Reading a designed two-helix binder, one mutation at a time

The target is a helix-turn-helix type 11 domain-containing protein from an unclassified Sporosarcina, and the sequence shown may be only one domain of it. Helix-turn-helix folds are best known for binding DNA.

Target sequence: MTHYLTKHARFTNQIELHAAVHEHIDMHWRAINKTDRTVLELLHSCSVDYLAAHISHQEMQKKLKMSNSTVRRTLRKLEKLRIIQRIPFVKPELSGLGANIYVILPVAV

The binder is a minibinder of 69 residues, with two helices that lie against the target.

Starting binder sequence: DKEKIRKEIELIEKLMPKFAKELEEKLKERYEAGGAGAKKEMEDIAAHYGSFFATLEPMLKKLKEELKQ

This is the structural model for those sequences.
Amino acid sequence: MTHYLTKHARFTNQIELHAAVHEHIDMHWRAINKTDRTVLELLHSCSVDYLAAHISHQEMQKKLKMSNSTVRRTLRKLEKLRIIQRIPFVKPELSGLGANIYVILPVAV
Amino acid sequence: DKEKIRKEIELIEKLMPKFAKELEEKLKERYEAGGAGAKKEMEDIAAHYGSFFATLEPMLKKLKEELKQ
Repeated sequence: MTHYLTKHARFTNQIELHAAVHEHIDMHWRAINKTDRTVLELLHSCSVDYLAAHISHQEMQKKLKMSNSTVRRTLRKLEKLRIIQRIPFVKPELSGLGANIYVILPVAV
Repeated sequence: DKEKIRKEIELIEKLMPKFAKELEEKLKERYEAGGAGAKKEMEDIAAHYGSFFATLEPMLKKLKEELKQ
């Protein structure tokens, strides 16, 4: 019935998601550099089907040709700006090796 | 499922003029502020909004075609 990522969705459709990504970039125009925008846009593309992304840092590194430290630092920055939220994956036997769930957040009121 | 399509069309048709007005306001503000780099920053602002419209316009066209079927 419902995909496991759907319970984390913060939007009702991909159009709202796309508008939110646009507004996050606009609101943080001077704080977000090209690397930050590239990572956010990858997470956006991974989120179009279920409005949440499940992707490993290794996969991000490969797709974006970025180092592990760059990926981690960028994700931490996007979390601090409240653009994304990291959700711990609830299967502990996989969490230390596995992908994280990332949710793009609505723009704060 | 046609009701979902109609709601998505309505949303895009609301968002496109809203962001078009925002673009005009941001360009005017940047132009009036002036200074070195104004032209480049205005081009960057326009490119950012242009990429948003370039994604939604074909989506709107496709949704309207699906509604006819």

The site on the target is almost entirely helical, running from Asn13, in a loop, to Arg30. One end is small and greasy, with Ile15 and Ala19. The middle holds His18 and His22, and the far end mixes acids (Glu23, Asp26) with the broad ring of Trp29. In the starting model, the binder's first helix covers Ile15 and Ala19 with leucines and an isoleucine, and its Lys26 pairs with the target's Asp26. The second helix covers the histidines and Trp29.

Everything here, structures and binding effects alike, is computed, not measured in a lab. Each mutant is built on the best design so far and replaces it only if it is predicted to bind better.

The first mutant is L15V, in the binder's first helix, where Leu15 rests against the target's Ala19. With L15V on the binder, predicted binding is down from the best design so far. Val15 makes no steady contact with the target. Valine is shorter than leucine, so it probably fills this greasy spot less well.

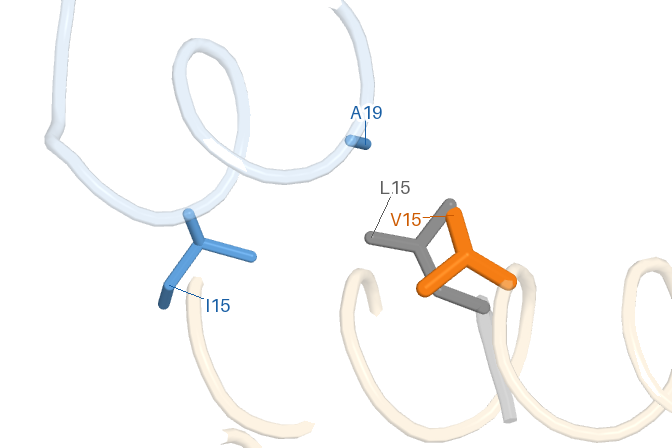
Close-up of L15V, with the old side chain in gray, the new one in orange and the target's Ile15 and Ala19 in blue. These views use one predicted model apiece and draw its polar contacts as dashes; the text goes by what most predictions agree on, which may be fewer bonds.

T55G sits in the second helix, where Thr55 lies against the target's His18. The interaction made by the T55G variant is predicted to gain strength over the best design so far, so Gly55 is carried forward. Gly55 itself only grazes His18. Around it, the binder's Phe52 gains a hydrogen bond from its backbone to His18, Met59 now touches His18, and Glu8 reaches Asn13. In exchange, Leu15 and Phe19 give up their contact with Ala19. Losing a side chain may simply let the second helix settle better around His18.

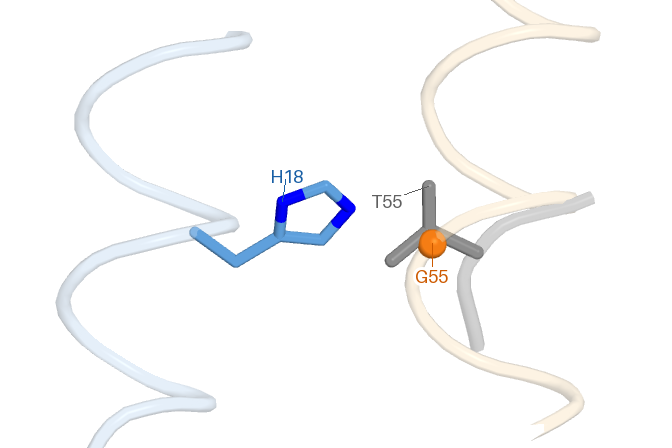
Close-up of T55G beside the target's His18.

The next mutant is I12V/H48P/F52Y. Ile12 covers the target's Ile15, His48 hydrogen-bonds to His22 and touches Ile25 and Trp29, and Phe52 lies over His18, Ala19 and His22. Placed in the best design so far, the trio shifts predicted binding unfavorably, and by a wide margin. The model finds no placement worth trusting, so there are no new contacts to read. Proline disrupts helices and is a natural suspect, but the three changes can't be separated.

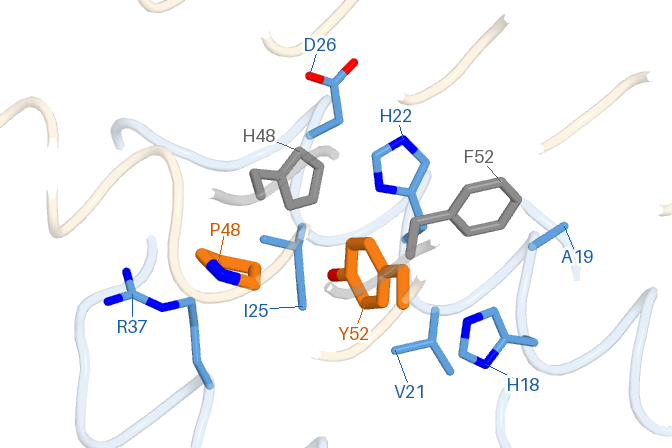
Close-up of F52Y/H48P with the target's His18, Ala19, Val21, His22, Ile25, Asp26 and Arg37.

K26M/Y31K/H48N changes the lysine paired with the target's Asp26, a tyrosine with no steady target contact, and the histidine over His22. This binder is predicted to bind far more weakly than the best design so far, and again without a reliable placement. Methionine can't form the salt bridge to Asp26, which may contribute.

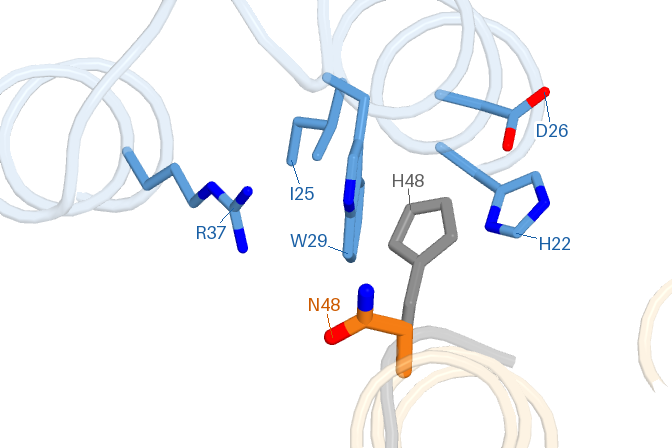
Close-up of H48N, laid onto the earlier design's pose, with the target's His22, Ile25, Asp26, Trp29 and Arg37.

S51K is on the second helix, where Ser51 only brushes the target's His18. Under S51K, the predicted affinity of this binder hardly moves, and the best design so far stays as it was. Lys51 turns to a new partner, forming a salt bridge with the target's Glu41. A salt bridge at a water-exposed edge often adds little, which would fit.

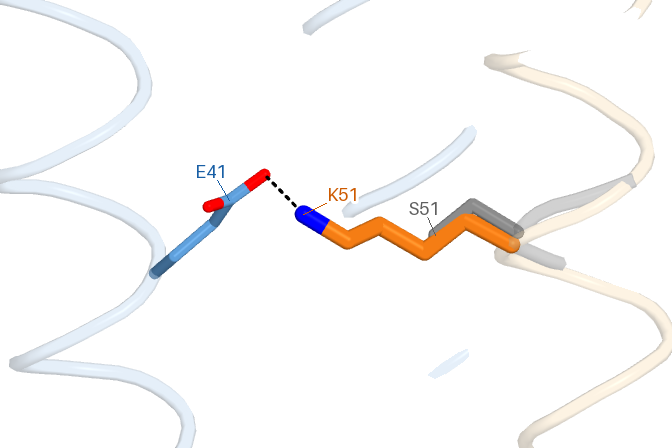
Close-up of S51K with the target's Glu41.

L11F enlarges a first-helix leucine that covers the target's Ile15. Owing to L11F, the complex is predicted to weaken sharply. Phe11 still covers Ile15 and also touches Glu16, while the binder's Glu8 loses Asn13 and Phe52 loses Ala19. More contact at position 11 does not mean a better fit; the bulkier ring may crowd its neighbors.

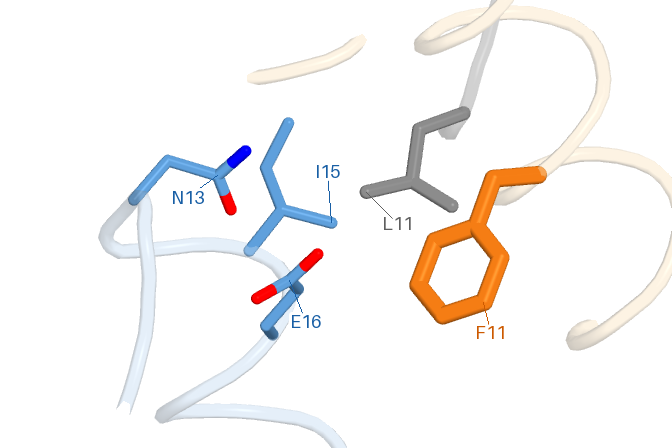
Close-up of L11F with the target's Asn13, Ile15 and Glu16.

L11M/F19L/F52H touches three greasy positions: Leu11 on the target's Ile15, Phe19 on His22 and Glu23, and Phe52 on His18, Ala19 and His22. With these on the binder, predicted binding is far down from the best design so far. Met11 adds Glu16, Leu19 keeps only His22, and His52 gains a side-chain hydrogen bond to His18 but leaves Ala19. Two aromatic rings have given way to a smaller and a more polar group, a plausible cost, though no single change can be blamed.

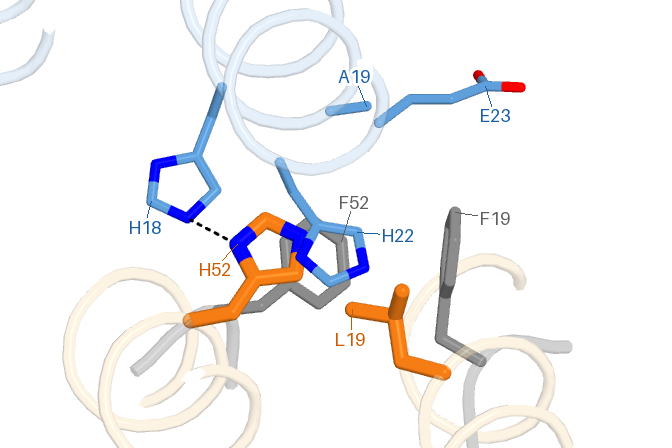
Close-up of F52H/F19L with the target's His18, Ala19, His22 and Glu23.

L15A/F19Y/M59N alters Leu15, now only lightly touching the target's Ile15 and Ala19, along with Phe19 on His22 and Glu23 and Met59 on His18. The interaction made by this variant is predicted to lose much of its strength. Tyr19 keeps its contacts and adds a hydrogen bond to Glu23, but Ala15 touches nothing steadily and Asn59 merely grazes Gln14. The loss of greasy surface at positions 15 and 59 may outweigh the new bond.

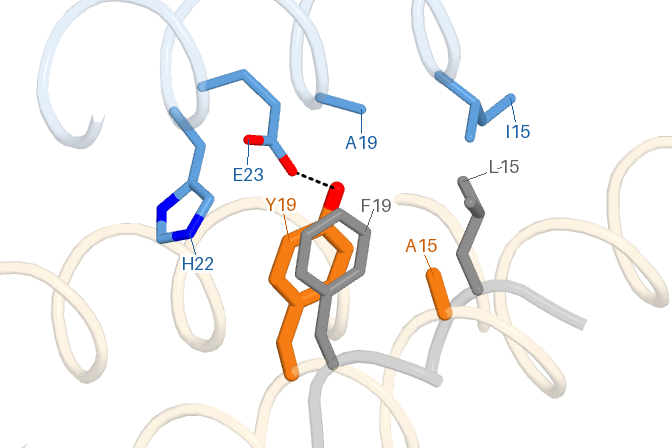
Close-up of F19Y/L15A with the target's Ile15, Ala19, His22 and Glu23.

H48S tests the second-helix histidine by itself. His48 hydrogen-bonds to both the side chain and the backbone of the target's His22 and lies against His22, Ile25 and Trp29. Placed in the best design so far, H48S leaves predicted binding about where it was, and His48 stays. Ser48 keeps only Trp29, while the binder's Lys26 lies more fully against Asp26. The contacts don't explain why so much can be lost so cheaply; perhaps burying the polar histidine costs nearly what its bonds return.

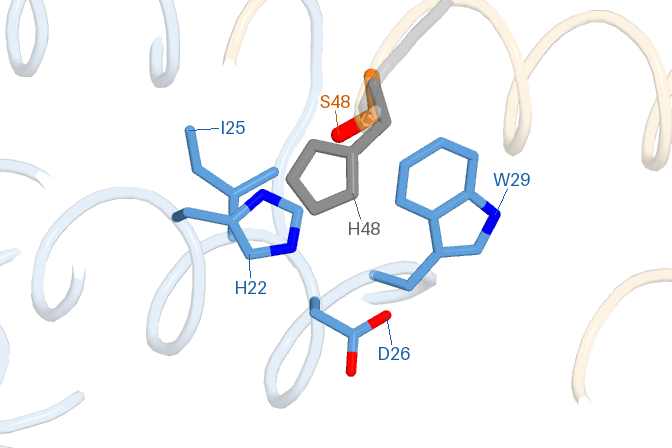
Close-up of H48S with the target's His22, Ile25, Asp26 and Trp29.

F19Q/I45Q/L56S makes three greasy residues polar: Phe19 on the target's His22 and Glu23, Ile45 at the edge of Trp29, and Leu56 on His18. This binder is predicted to bind far more weakly than the best design so far, with no dependable placement. Polar side chains give up the greasy contact that such surfaces reward, so the combined loss is unsurprising.

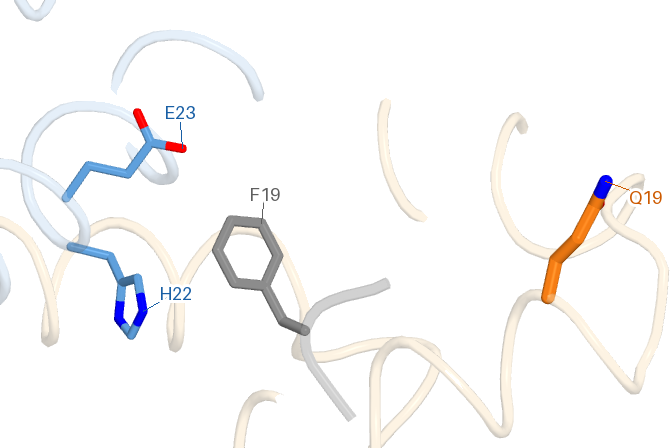
Close-up of F19Q, laid onto the earlier design's pose, with the target's His22 and Glu23.

L11Y/F19L/K26T changes Leu11 on the target's Ile15, Phe19 on His22 and Glu23, and Lys26 in its salt bridge with Asp26. Under these mutations, the predicted affinity drops a long way, and the model can't place the binder reliably. Threonine carries no charge to answer Asp26, which may be part of the problem.

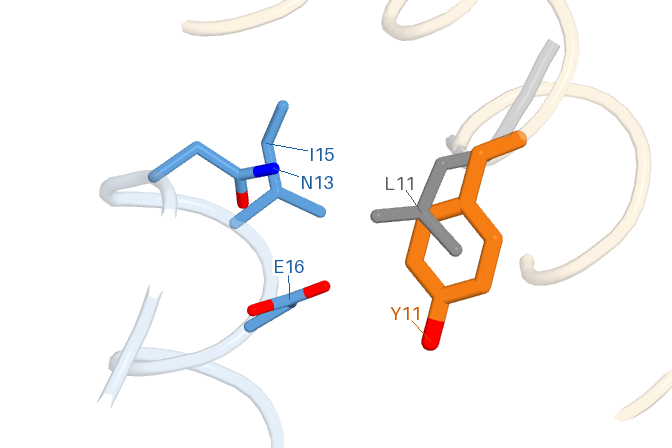
Close-up of L11Y, laid onto the earlier design's pose, with the target's Asn13, Ile15 and Glu16.

L11A/Y49D/L63M replaces Leu11 on the target's Ile15, Tyr49 on His22, and Leu63, which just reaches Ile15. Owing to the three together, the complex is predicted to weaken greatly, and its arrangement is uncertain. Asp49 would bring a negative charge to a site already rich in acids, a possible source of repulsion.

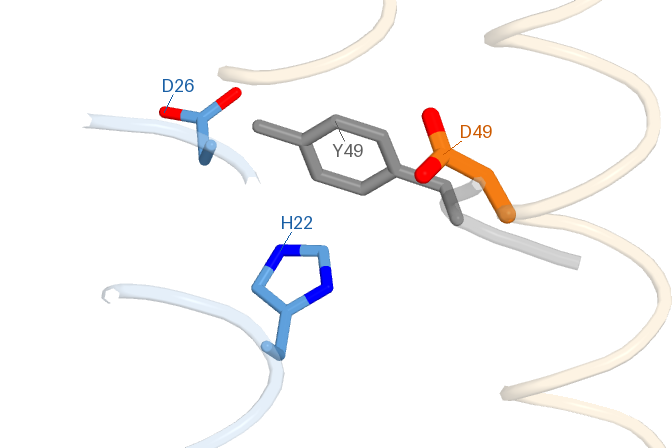
Close-up of Y49D, laid onto the earlier design's pose, with the target's His22 and Asp26.

I12Q/I45R/L56I changes Ile12 on the target's Ile15, Ile45 near Trp29, and Leu56 on His18. With these on the binder, predicted binding is far below the best design so far, and no trustworthy placement emerges. Glutamine is a poor match for greasy Ile15, which may matter here, but the trio can't be untangled.

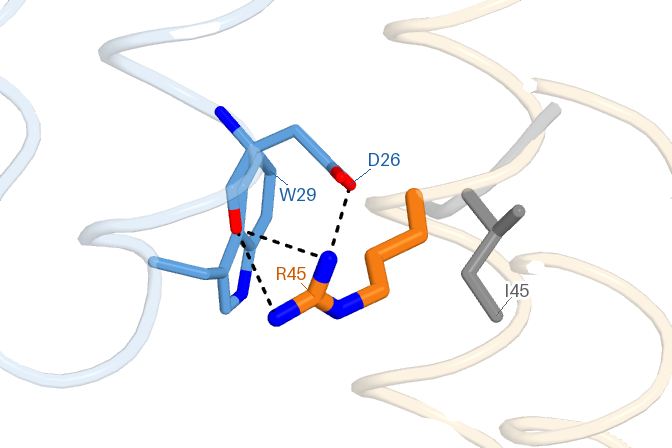
Close-up of I45R with the target's Asp26 and Trp29.

E8G/L15S/H48K changes Glu8, which touches the target's Asn13 and Ile15, Leu15 at the edge of Ile15 and Ala19, and His48 on His22, Ile25 and Trp29. The interaction made by this variant is predicted to lose a great deal of strength, again with no clear placement. Glycine and serine together remove much of the first helix's side-chain bulk near Ile15, a likely handicap.

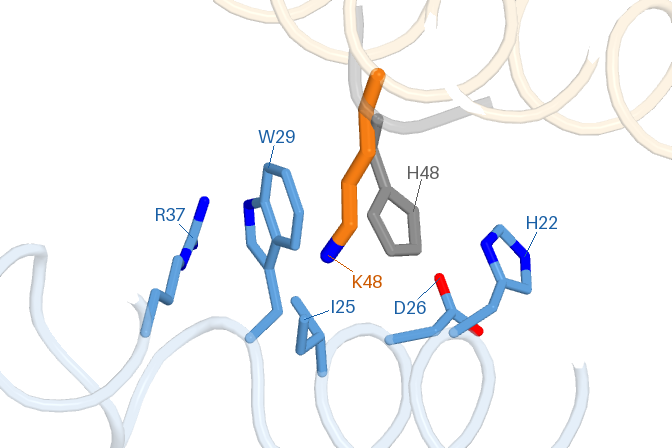
Close-up of H48K, laid onto the earlier design's pose, with the target's His22, Ile25, Asp26, Trp29 and Arg37.

E8R/F19L/I45M changes Glu8 on the target's Asn13 and Ile15, Phe19 on His22 and Glu23, and Ile45 beside Trp29. Placed in the best design so far, the three shift predicted binding strongly in the wrong direction. Arg8 keeps Ile15 but not Asn13, Met45 still only skims Trp29, and Leu19 is reduced to a light touch on His22. The smaller, non-aromatic leucine may cover that histidine less well.

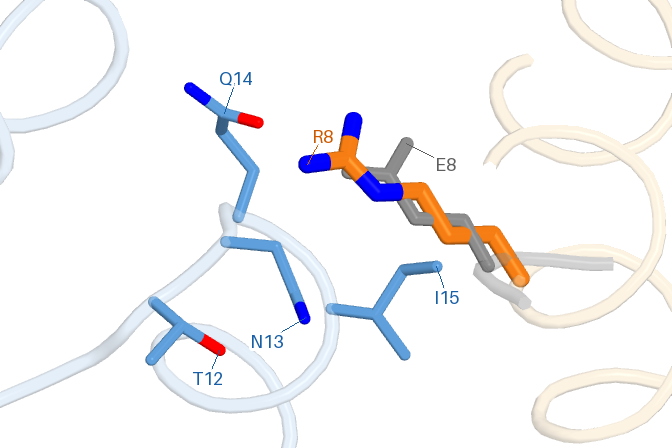
Close-up of E8R with the target's Thr12, Asn13, Gln14 and Ile15.

K26R/D44E/P58E changes the lysine paired with the target's Asp26, an aspartate lying against Trp29, and a proline with no steady target contact. This binder is predicted to bind more strongly than the best design so far, and all three mutations are carried forward. Arg26 keeps the salt bridge, Glu44 stays against Trp29, and Glu58 still touches nothing. Nearby, Tyr49 gains contact and a hydrogen bond with Asp26, while Glu8 lets go of Asn13. The better-satisfied charge on Asp26 may help, but the gain belongs to the set.

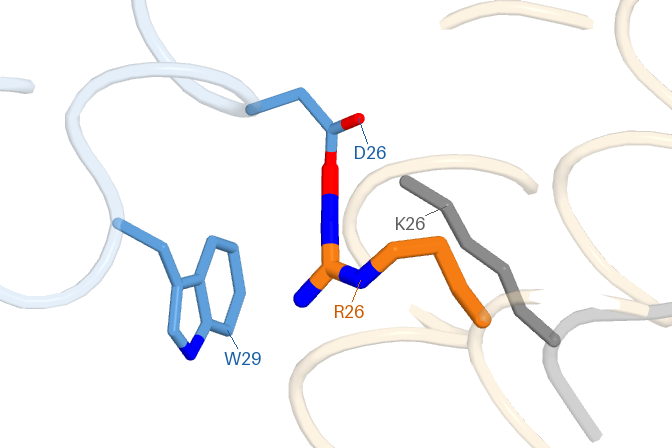
Close-up of K26R with the target's Asp26 and Trp29.

I12M swaps the isoleucine covering the target's Ile15 for another greasy residue. Under I12M, the predicted affinity falls a long way. Met12 still covers Ile15, but elsewhere His48 loses its bond to the His22 backbone and Tyr49 draws back from Asp26. These contacts don't fully explain so large a drop; methionine's longer, more flexible chain may fit less snugly.

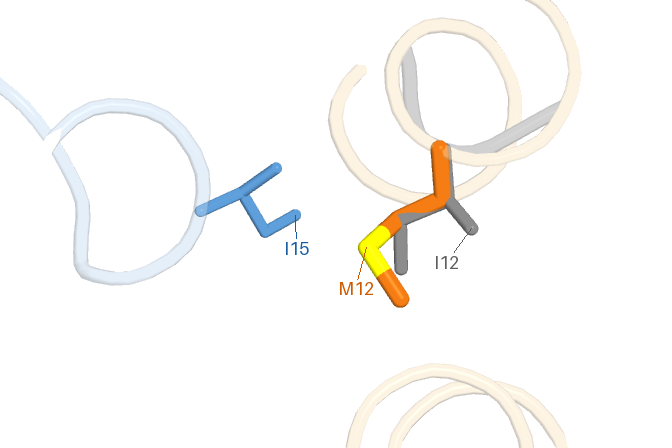
Close-up of I12M with the target's Ile15.

L15S returns to the leucine at the edge of the target's Ile15 and Ala19, this time alone. Owing to L15S, the complex is predicted to weaken greatly, so Leu15 stays. Ser15 has no steady target contact, the binder's Lys18 loses its salt bridge with Glu23, and Phe19 pulls away from Glu23. Serine is small and polar, so it probably can't do leucine's work here.

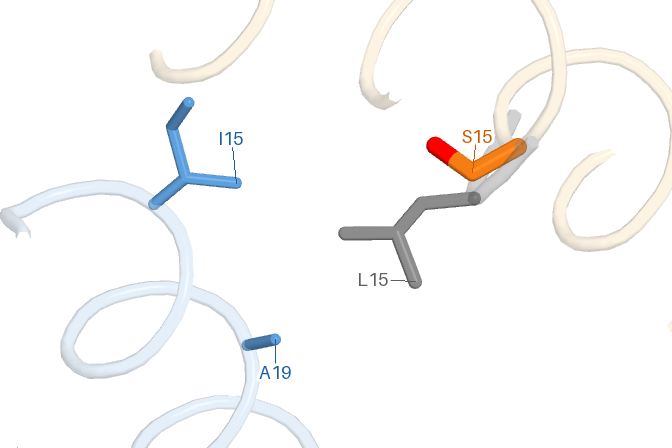
Close-up of L15S with the target's Ile15 and Ala19.

The overall best design therefore carries T55G, K26R, D44E and P58E, and is predicted to bind far better than the start.

Final binder sequence: DKEKIRKEIELIEKLMPKFAKELEERLKERYEAGGAGAKKEMEEIAAHYGSFFAGLEEMLKKLKEELKQ

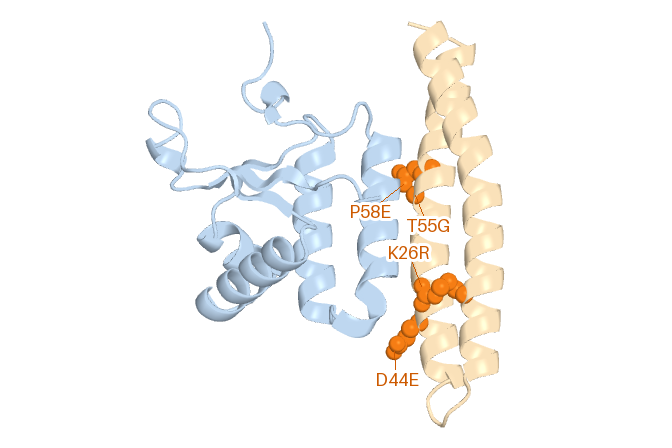
The whole final complex, with the target in pale blue, the binder in pale orange and the side chains that differ from the start as orange spheres.

What does this target want from a binder? The predictions favor a greasy first helix over Ile15 and Ala19, with leucine at 11, isoleucine at 12 and leucine at 15. This is the best-supported lesson, because single mutations at all three positions lower predicted binding, even when the replacement is also greasy.

Over the target's His18 and His22, they favor keeping Phe19, Phe52 and Leu56, with Ile45 beside Trp29. Every replacement tried at these four fails, but always in company, so the case for each is suggestive. Position 55 favors glycine over threonine.

Near Asp26, a positive charge at binder position 26 looks right: arginine is in the final design, while methionine and threonine appear only in failing sets. Tyr49 also reaches Asp26, and its one replacement, aspartate, fails in a set. Adding negative charge there is best avoided.

Position 48 is more forgiving than its many contacts suggest, since serine does about as well as histidine, though proline, asparagine and lysine all appear in failing sets. Extra contacts are no guarantee either: a new salt bridge at 51 changes little, and a larger ring at 11 does harm.